Side-chain swaps in a nanobody against a bacterial glucose-6-phosphate isomerase

The target, glucose-6-phosphate isomerase: MQIKTVRTKEELASVLLSPEEKGPDFAYWVFSGVSQGGQWENMTVLTPGTYGQEFVKTFGHYHNDPHEETYRVVSGKGILLLQKKHFEEGSWTPNKVDRFIIVSILPGDETLITQEWGHSLSNVGNEPLITLDNWTHGHTPADYEEIEELHGMAFYLVKKDGTADIDPNPNYTDHPTPEFMTAAEFAKITKQSI

The starting nanobody, numbered sequentially along its chain: QVQLQESGGGLVQPGGSLRLSCAASGFTVSRYAMGWFRQAPGKEREFVAASNSRFGTINYADSVKGRFTISTDNAKNTVYLQMNSLNSGDTAVYYCAAASILIRTLERAAYYDYWGQGTQVTVSS

The predicted pose of the binder on its target:
Amino acid sequence: MQIKTVRTKEELASVLLSPEEKGPDFAYWVFSGVSQGGQWENMTVLTPGTYGQEFVKTFGHYHNDPHEETYRVVSGKGILLLQKKHFEEGSWTPNKVDRFIIVSILPGDETLITQEWGHSLSNVGNEPLITLDNWTHGHTPADYEEIEELHGMAFYLVKKDGTADIDPNPNYTDHPTPEFMTAAEFAKITKQSI
Amino acid sequence: QVQLQESGGGLVQPGGSLRLSCAASGFTVSRYAMGWFRQAPGKEREFVAASNSRFGTINYADSVKGRFTISTDNAKNTVYLQMNSLNSGDTAVYYCAAASILIRTLERAAYYDYWGQGTQVTVSS
């Protein structure tokens, strides 16, 4: 098991709602090689807390590789944000999304993410959020580029009145009405698309 | 400082009725998903009822459907559980709880961030 990524607040700044606000110095760690040829390859550990009002989150990305990714929640309380690519005349239009799905996740939950879904994981609990995934195909800078240029996902997950809420990201040209699902419900959608 | 305080528990005869109250302070109940759970001695805490005003959803455990009603009074920042046709299986400590209003499916206790201290309901012949 090896440290693959250490993501600081500074490294997240380009995708934060309020990069000038206070928050944890370290947002999350990703460890590789966690099960030595078993099902799981990576473990992600997200710090609890907020940057201003926004919950600590992963950077957010799409996969250029068409393989599917399975997520499992080990510990903590999270929300997974998912956004579906929009295409016009066969060309991807990154500042538009076809669907935006919010998935609340707890320990033991599993879900399946396919290539058309940009995704970001937020820690909405008071303890570290720990997840496993089976992604073995690597990431390139292109996987993060569109979300970085748009300064995040189509919605930010924020803490208002002690609980989670969402704010639209003005860098997207439209905002579909968010849909709310369990991990199992989302996995049914992606399994049908395979 | 978020707090939930239950009241209205007590001793009641089988077939009787009781209304539990859950007063909230430090937050507005209409901005949360609100739930009731119960725990009998020697048993695990179980789901009773929940409401989420954002989705217009109300869920009840099968064992209480048609007998229990969850409701809110926003002016008093209070959640209620009206319990009718009580039987001995309803004897438990009842807990009020609050979760993010973004959570659609509310039967899992782990979704809830804030809990009251509980109020005892005893149904005895």

All structures here are computed, not measured, as is every judgment of whether a swap strengthens, weakens or preserves binding.

1. Of the two, the starting baseline and the A110L mutant, neither is predicted to be the better binder. In CDR3, Ala110 rests against the target's Leu106 and makes a backbone hydrogen bond to its Lys77. Leucine keeps the Leu106 contact and reaches the target's Pro107, but the hydrogen bond disappears. The extra nonpolar surface seems to bring no net benefit, and the baseline stands.

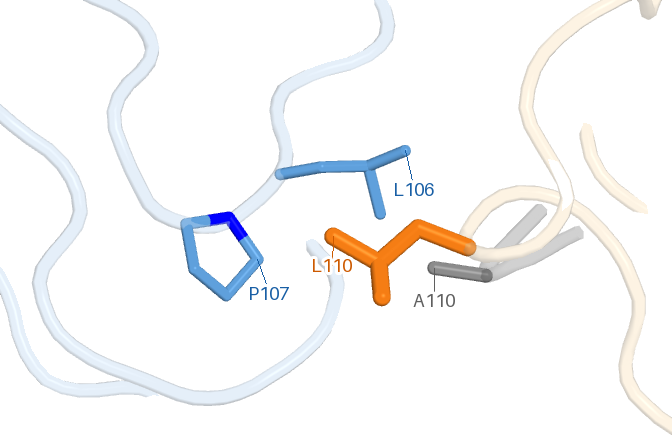
A110L beside the target's Leu106 and Pro107, with the old side chain gray, the new one orange and target residues blue. Dashes in these pictures mark polar contacts in a single prediction; the text goes by what most predictions agree on, which may be fewer bonds.

2. The F27K mutant is built from the same baseline and is predicted to bind neither more strongly nor more weakly. Phe27, in CDR1, only grazes the target's Asp161. Lysine could in principle pair with that carboxylate, but it forms no lasting contact with the target. The position appears peripheral, and the swap is not kept.

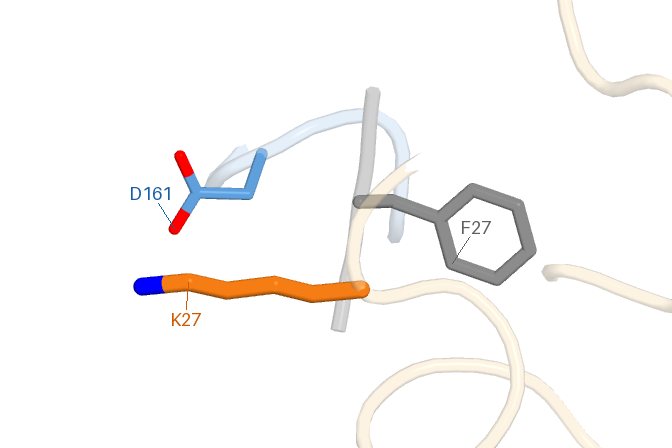
F27K with the target's Asp161.

3. Against the baseline, the Y112F mutant ties on predicted affinity. Tyr112 of CDR3 brushes the target's Lys77, and phenylalanine, lacking the hydroxyl, has no consistent partner. The hydroxyl therefore seems dispensable. The baseline is unchanged.

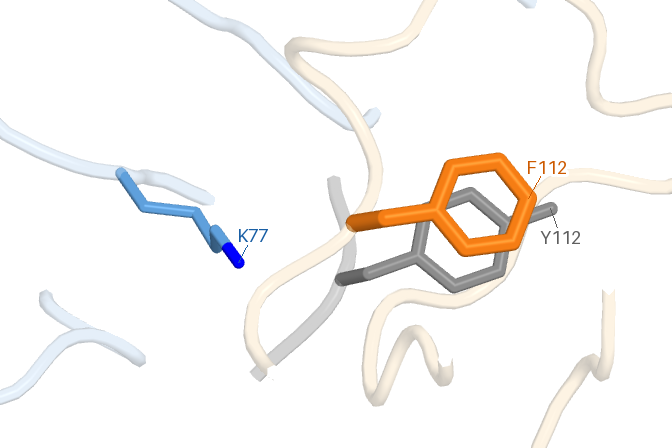
Y112F with the target's Lys77.

4. As for I103D with Y112E, the nanobody is predicted to bind far worse. The original CDR3 residues make only glancing contact, Ile103 with the target's Ser104 and Tyr112 with its Lys77. The mutant cannot be placed reliably on the target, so there are no new contacts to compare. Replacing large hydrophobic groups with carboxylates may disturb the loop's own packing, but neither swap can be blamed alone. Both are dropped.

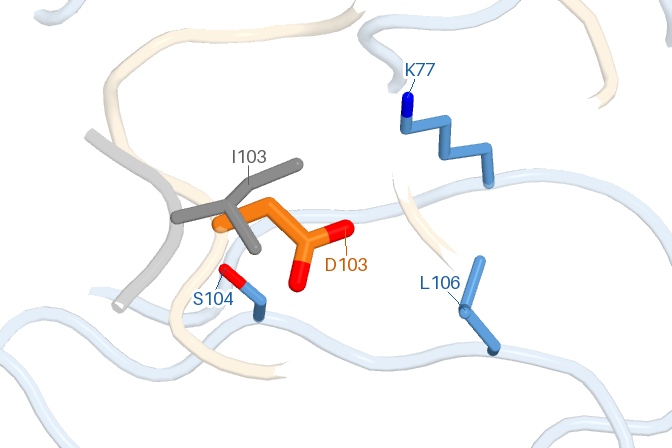
I103D with the target's Lys77, Ser104 and Leu106.

5. With L102Y in place, predicted binding falls steeply. Leu102 of CDR3 nestles against the target's Ala164, Asp165 and Phe180, whereas the tyrosine mutant has no dependable modelled position. A likely reading is that this site fits leucine closely and cannot accommodate a long, rigid ring with a polar tip. Leucine stays.

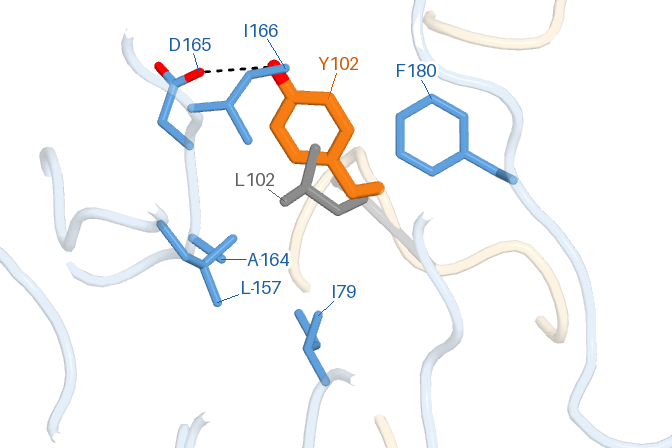
L102Y among the target's Ile79, Leu157, Ala164, Asp165, Ile166 and Phe180.

6. Between the baseline and the mutant carrying L102I and Y112F, the better predicted binder is the baseline. The new isoleucine still meets the target's Ala164 and Phe180, but exchanges Asp165 for the target's own Ile102. Elsewhere, the nanobody's Ala110 loses its hold on the target's Lys77 and Leu106, while Phe112 again has no regular partner. Since Y112F alone is neutral, L102I is the probable cause: branching nearer the backbone may fit less well. The pair is discarded.

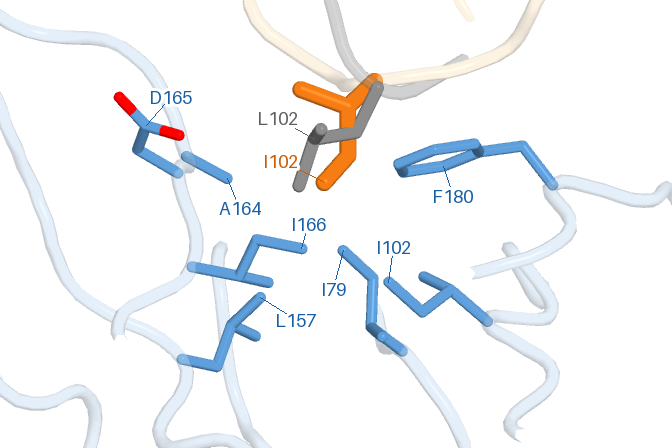
L102I among the target's Ile79, Ile102, Leu157, Ala164, Asp165, Ile166 and Phe180.

7. The Y111R mutant, made from the baseline, is predicted to be much the weaker binder. Tyr111 in CDR3 lies against the target's Ser104 and Leu106 and hydrogen bonds through its backbone to Lys77. With arginine, no trustworthy complex emerges. The swap presumably removes a useful flat packing surface, and it may also bring positive charge too near that lysine. It is not kept.

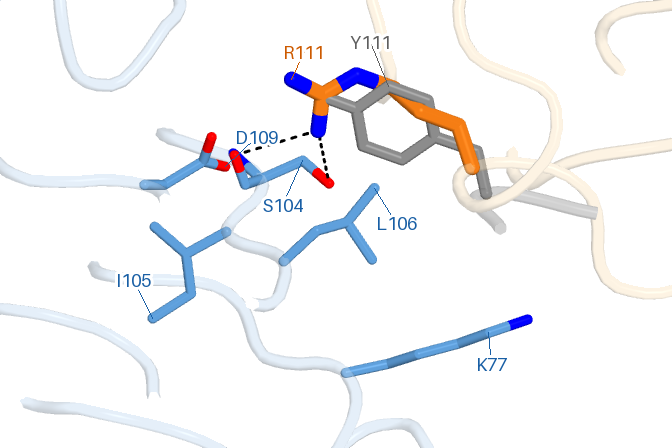
Y111R with the target's Lys77, Ser104, Ile105, Leu106 and Asp109.

8. Against the baseline, the R54E mutant loses heavily on predicted affinity. Arg54, in CDR2, has only marginal contact with the target's Phe180, yet the glutamate mutant finds no convincing binding arrangement. So light a contact does not explain the loss. One possibility is repulsion, because this part of the target carries the acidic Asp161 and Asp165. Arginine is retained.

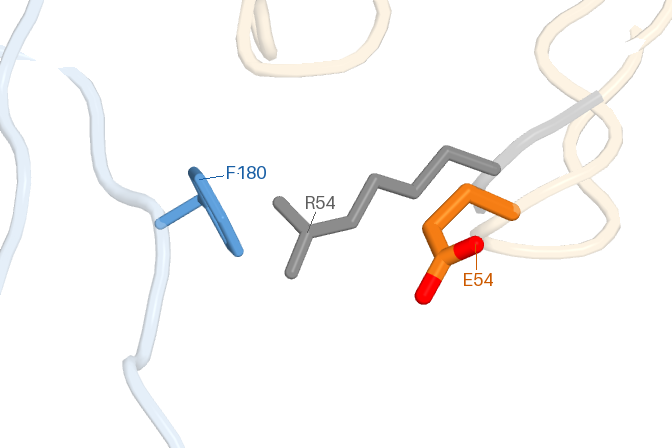
R54E with the target's Phe180.

9. As for R104K with Y112F, the nanobody is expected to bind about as well as before. Arg104 of CDR3 leans on the target's Phe180 and forms a salt bridge with its Glu185. Lysine keeps the packing but not the bridge, and Phe112 skims the target's Lys77 much as tyrosine does. The tie suggests that the bridge contributes little. The baseline stays.

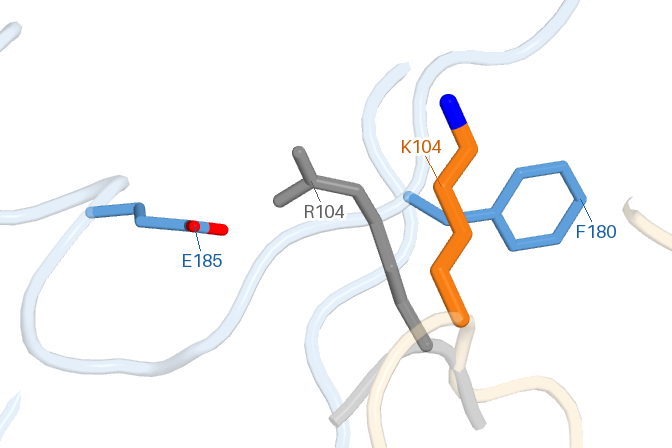
R104K with the target's Phe180 and Glu185.

10. With I103L in place, predicted binding falls. Both isomers just touch the target's Ser104, and the nanobody's Arg104 even gains a contact with the target's Met181, so the contacts do not account for the decline. Isoleucine may instead help to shape CDR3, which would also fit the result of mutant 4. It remains in the baseline.

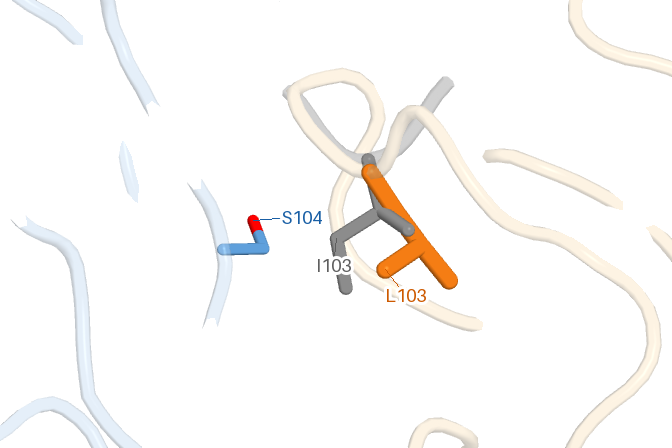
I103L with the target's Ser104.

11. Of the baseline and the A110G mutant, the better predicted binder is the mutant. Glycine preserves the backbone hydrogen bond to the target's Lys77 but gives up alanine's packing against Leu106. The nanobody's Tyr111 also loses its bond to Lys77, so added contacts are not the explanation. Given that leucine brings no gain here, side-chain packing may matter less than the backbone freedom glycine allows. This mutant becomes the baseline.

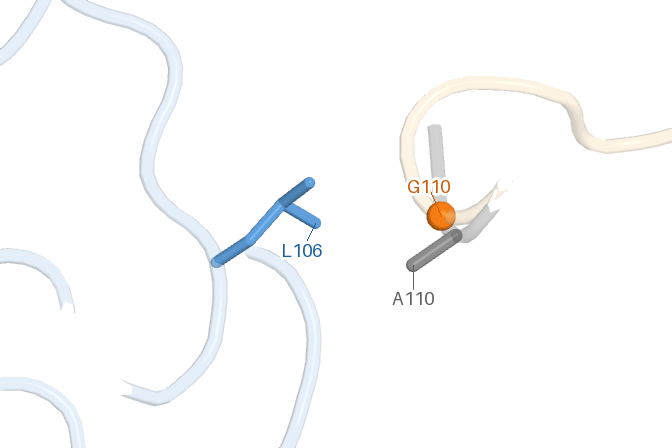
A110G with the target's Leu106.

12. The Y32L mutant is built from the new baseline and is predicted to be the weaker binder. Tyr32, in CDR1, sits against the target's Thr163 and hydrogen bonds to the backbone of its Asp161. Leucine keeps the packing, but its side chain cannot hydrogen bond. That loss is a plausible cause, although CDR3 contacts also rearrange, with Arg104 releasing the target's Phe180 and Glu185. Tyrosine stays.

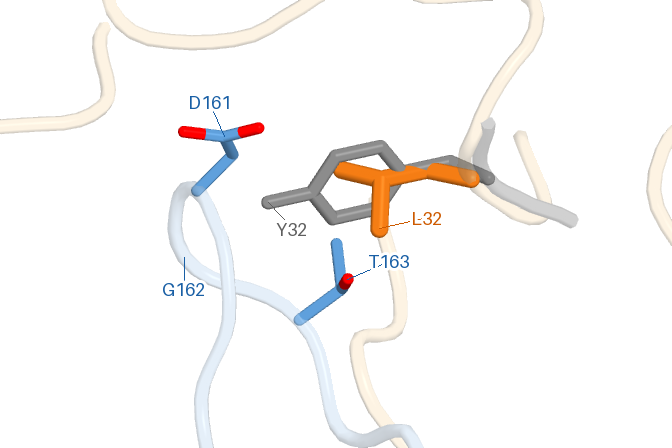
Y32L with the target's Asp161, Gly162 and Thr163.

13. Against the baseline, the mutant combining R104V and Y111F wins on predicted affinity. Arg104 in the baseline hydrogen bonds to the backbone of the target's Phe180 and pairs with Glu185; valine replaces these polar links with packing against Phe180 and Met181. Phe111 keeps tyrosine's contacts with the target's Ser104 and Leu106, adds Ile105 and restores the backbone bond to Lys77. Both sites appear to welcome nonpolar groups, though the credit cannot be divided. Both swaps enter the baseline.

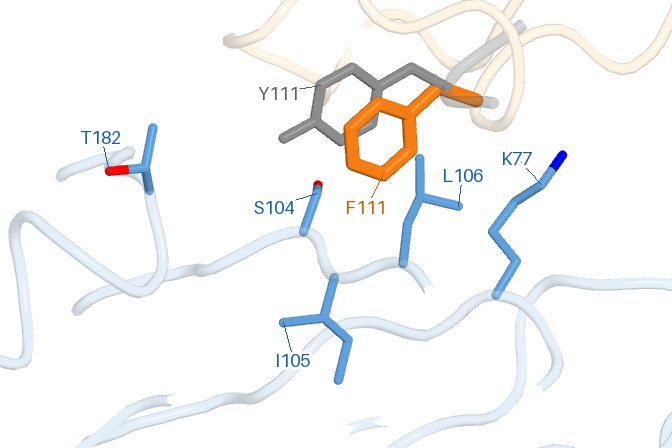
Y111F with the target's Lys77, Ser104, Ile105, Leu106 and Thr182.

14. As for T105E, the nanobody ends up binding better in the prediction. Thr105 of CDR3 hardly reaches the target's Thr182 in this baseline, whereas the longer glutamate packs against it. The new carboxylate also comes close to the target's Asp109, normally an unfavorable pairing. The added packing may outweigh the repulsion, but the result does not show that negative charge itself helps. The swap is carried forward.

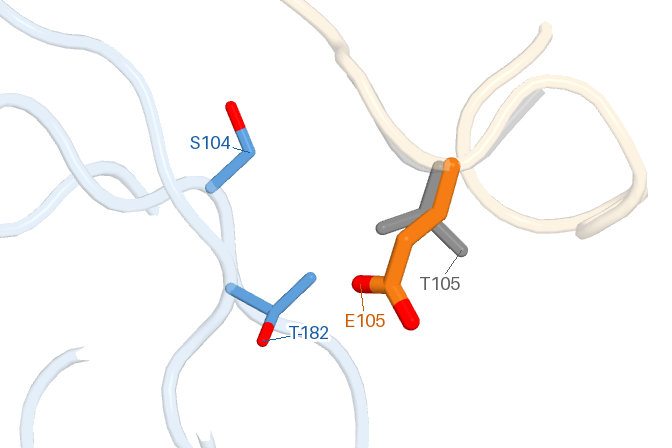
T105E with the target's Ser104 and Thr182.

15. With R31Y and Y32Q in place, predicted binding falls. In CDR1, Arg31 forms a salt bridge with the target's Asp161, and Tyr32 bonds to that residue's backbone. Tyr31 finds no stable partner, and Gln32 retains only the packing against the target's Thr163. Losing the grip on Asp161 is the likely cost, although the swaps are not separated. Neither is kept.

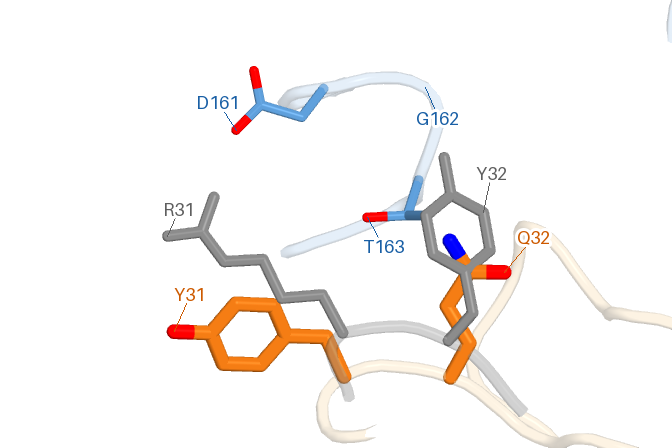
R31Y and Y32Q with the target's Asp161, Gly162 and Thr163.

16. Of the baseline and the mutant carrying F55E and L102I, the baseline is by far the better predicted binder. Phe55 of CDR2 packs against the target's Phe180, which glutamate scarcely meets. Isoleucine at position 102 keeps its Phe180 contact and gains a backbone bond to the target's Ser104, but leaves Ala164 and Asp165. The nanobody's Gly110 and Tyr114 also lose hydrogen bonds. Poorer nonpolar packing around Phe180 is a reasonable explanation, with each swap's share unknown. Both are dropped.

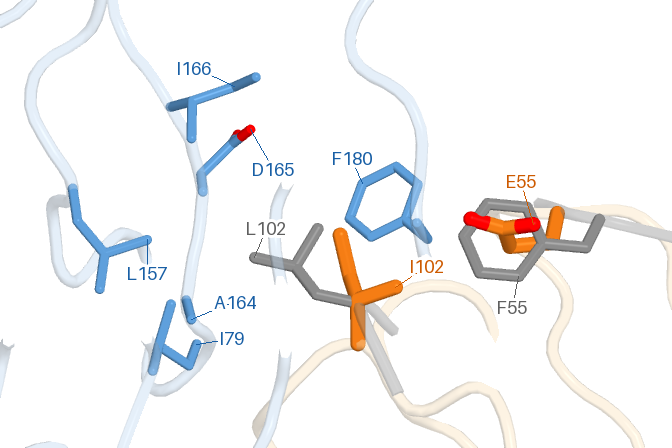
F55E and L102I with the target's Ile79, Leu157, Ala164, Asp165, Ile166 and Phe180.

The best design overall is mutant 14, which carries R104V, T105E, A110G and Y111F. It has a confidently modelled interface and is predicted to bind far better than the starting nanobody.

Its sequence: QVQLQESGGGLVQPGGSLRLSCAASGFTVSRYAMGWFRQAPGKEREFVAASNSRFGTINYADSVKGRFTISTDNAKNTVYLQMNSLNSGDTAVYYCAAASILIVELERAGFYDYWGQGTQVTVSS

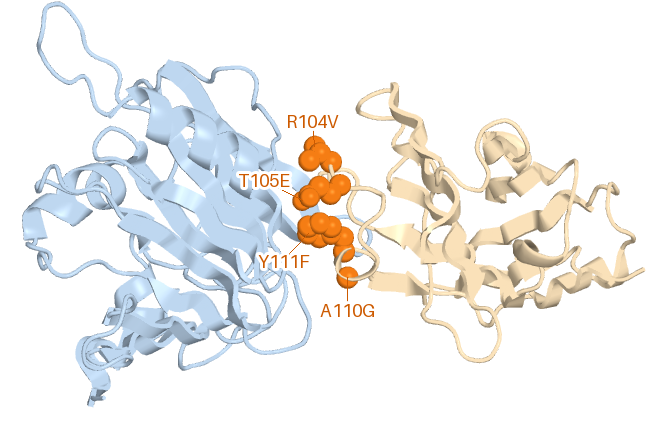
The final complex, with the target pale blue, the nanobody pale orange and the side chains that differ from the start as orange spheres.

The predictions favor a binder that surrounds the target's Phe180 with nonpolar side chains: leucine at 102, phenylalanine at 55 and valine at 104. Beside the target's Ser104, Ile105 and Leu106, they favor an aromatic ring at binder position 111, preceded by glycine at 110, with both backbones bonding to the target's Lys77. Isoleucine is preferred at binder position 103, and glutamate at 105, where it reaches the target's Thr182.

Polar contacts complete the modelled interface. The binder's Arg31 and Tyr32 hold the target's Asp161, and its Arg54 pairs with Asp165. Its Arg108, Asp113 and Tyr114 engage the target's Asp109, Lys77 and Gly162 respectively, though no swap tests those positions.

The predictions disfavor tyrosine or isoleucine at binder position 102, arginine at 111, glutamate at 54 and swaps that release the target's Asp161. Acidic residues at 55, 103 and 112 are also suspect, although each appears only alongside another swap. Light contact with the target is no assurance that a position is free to change.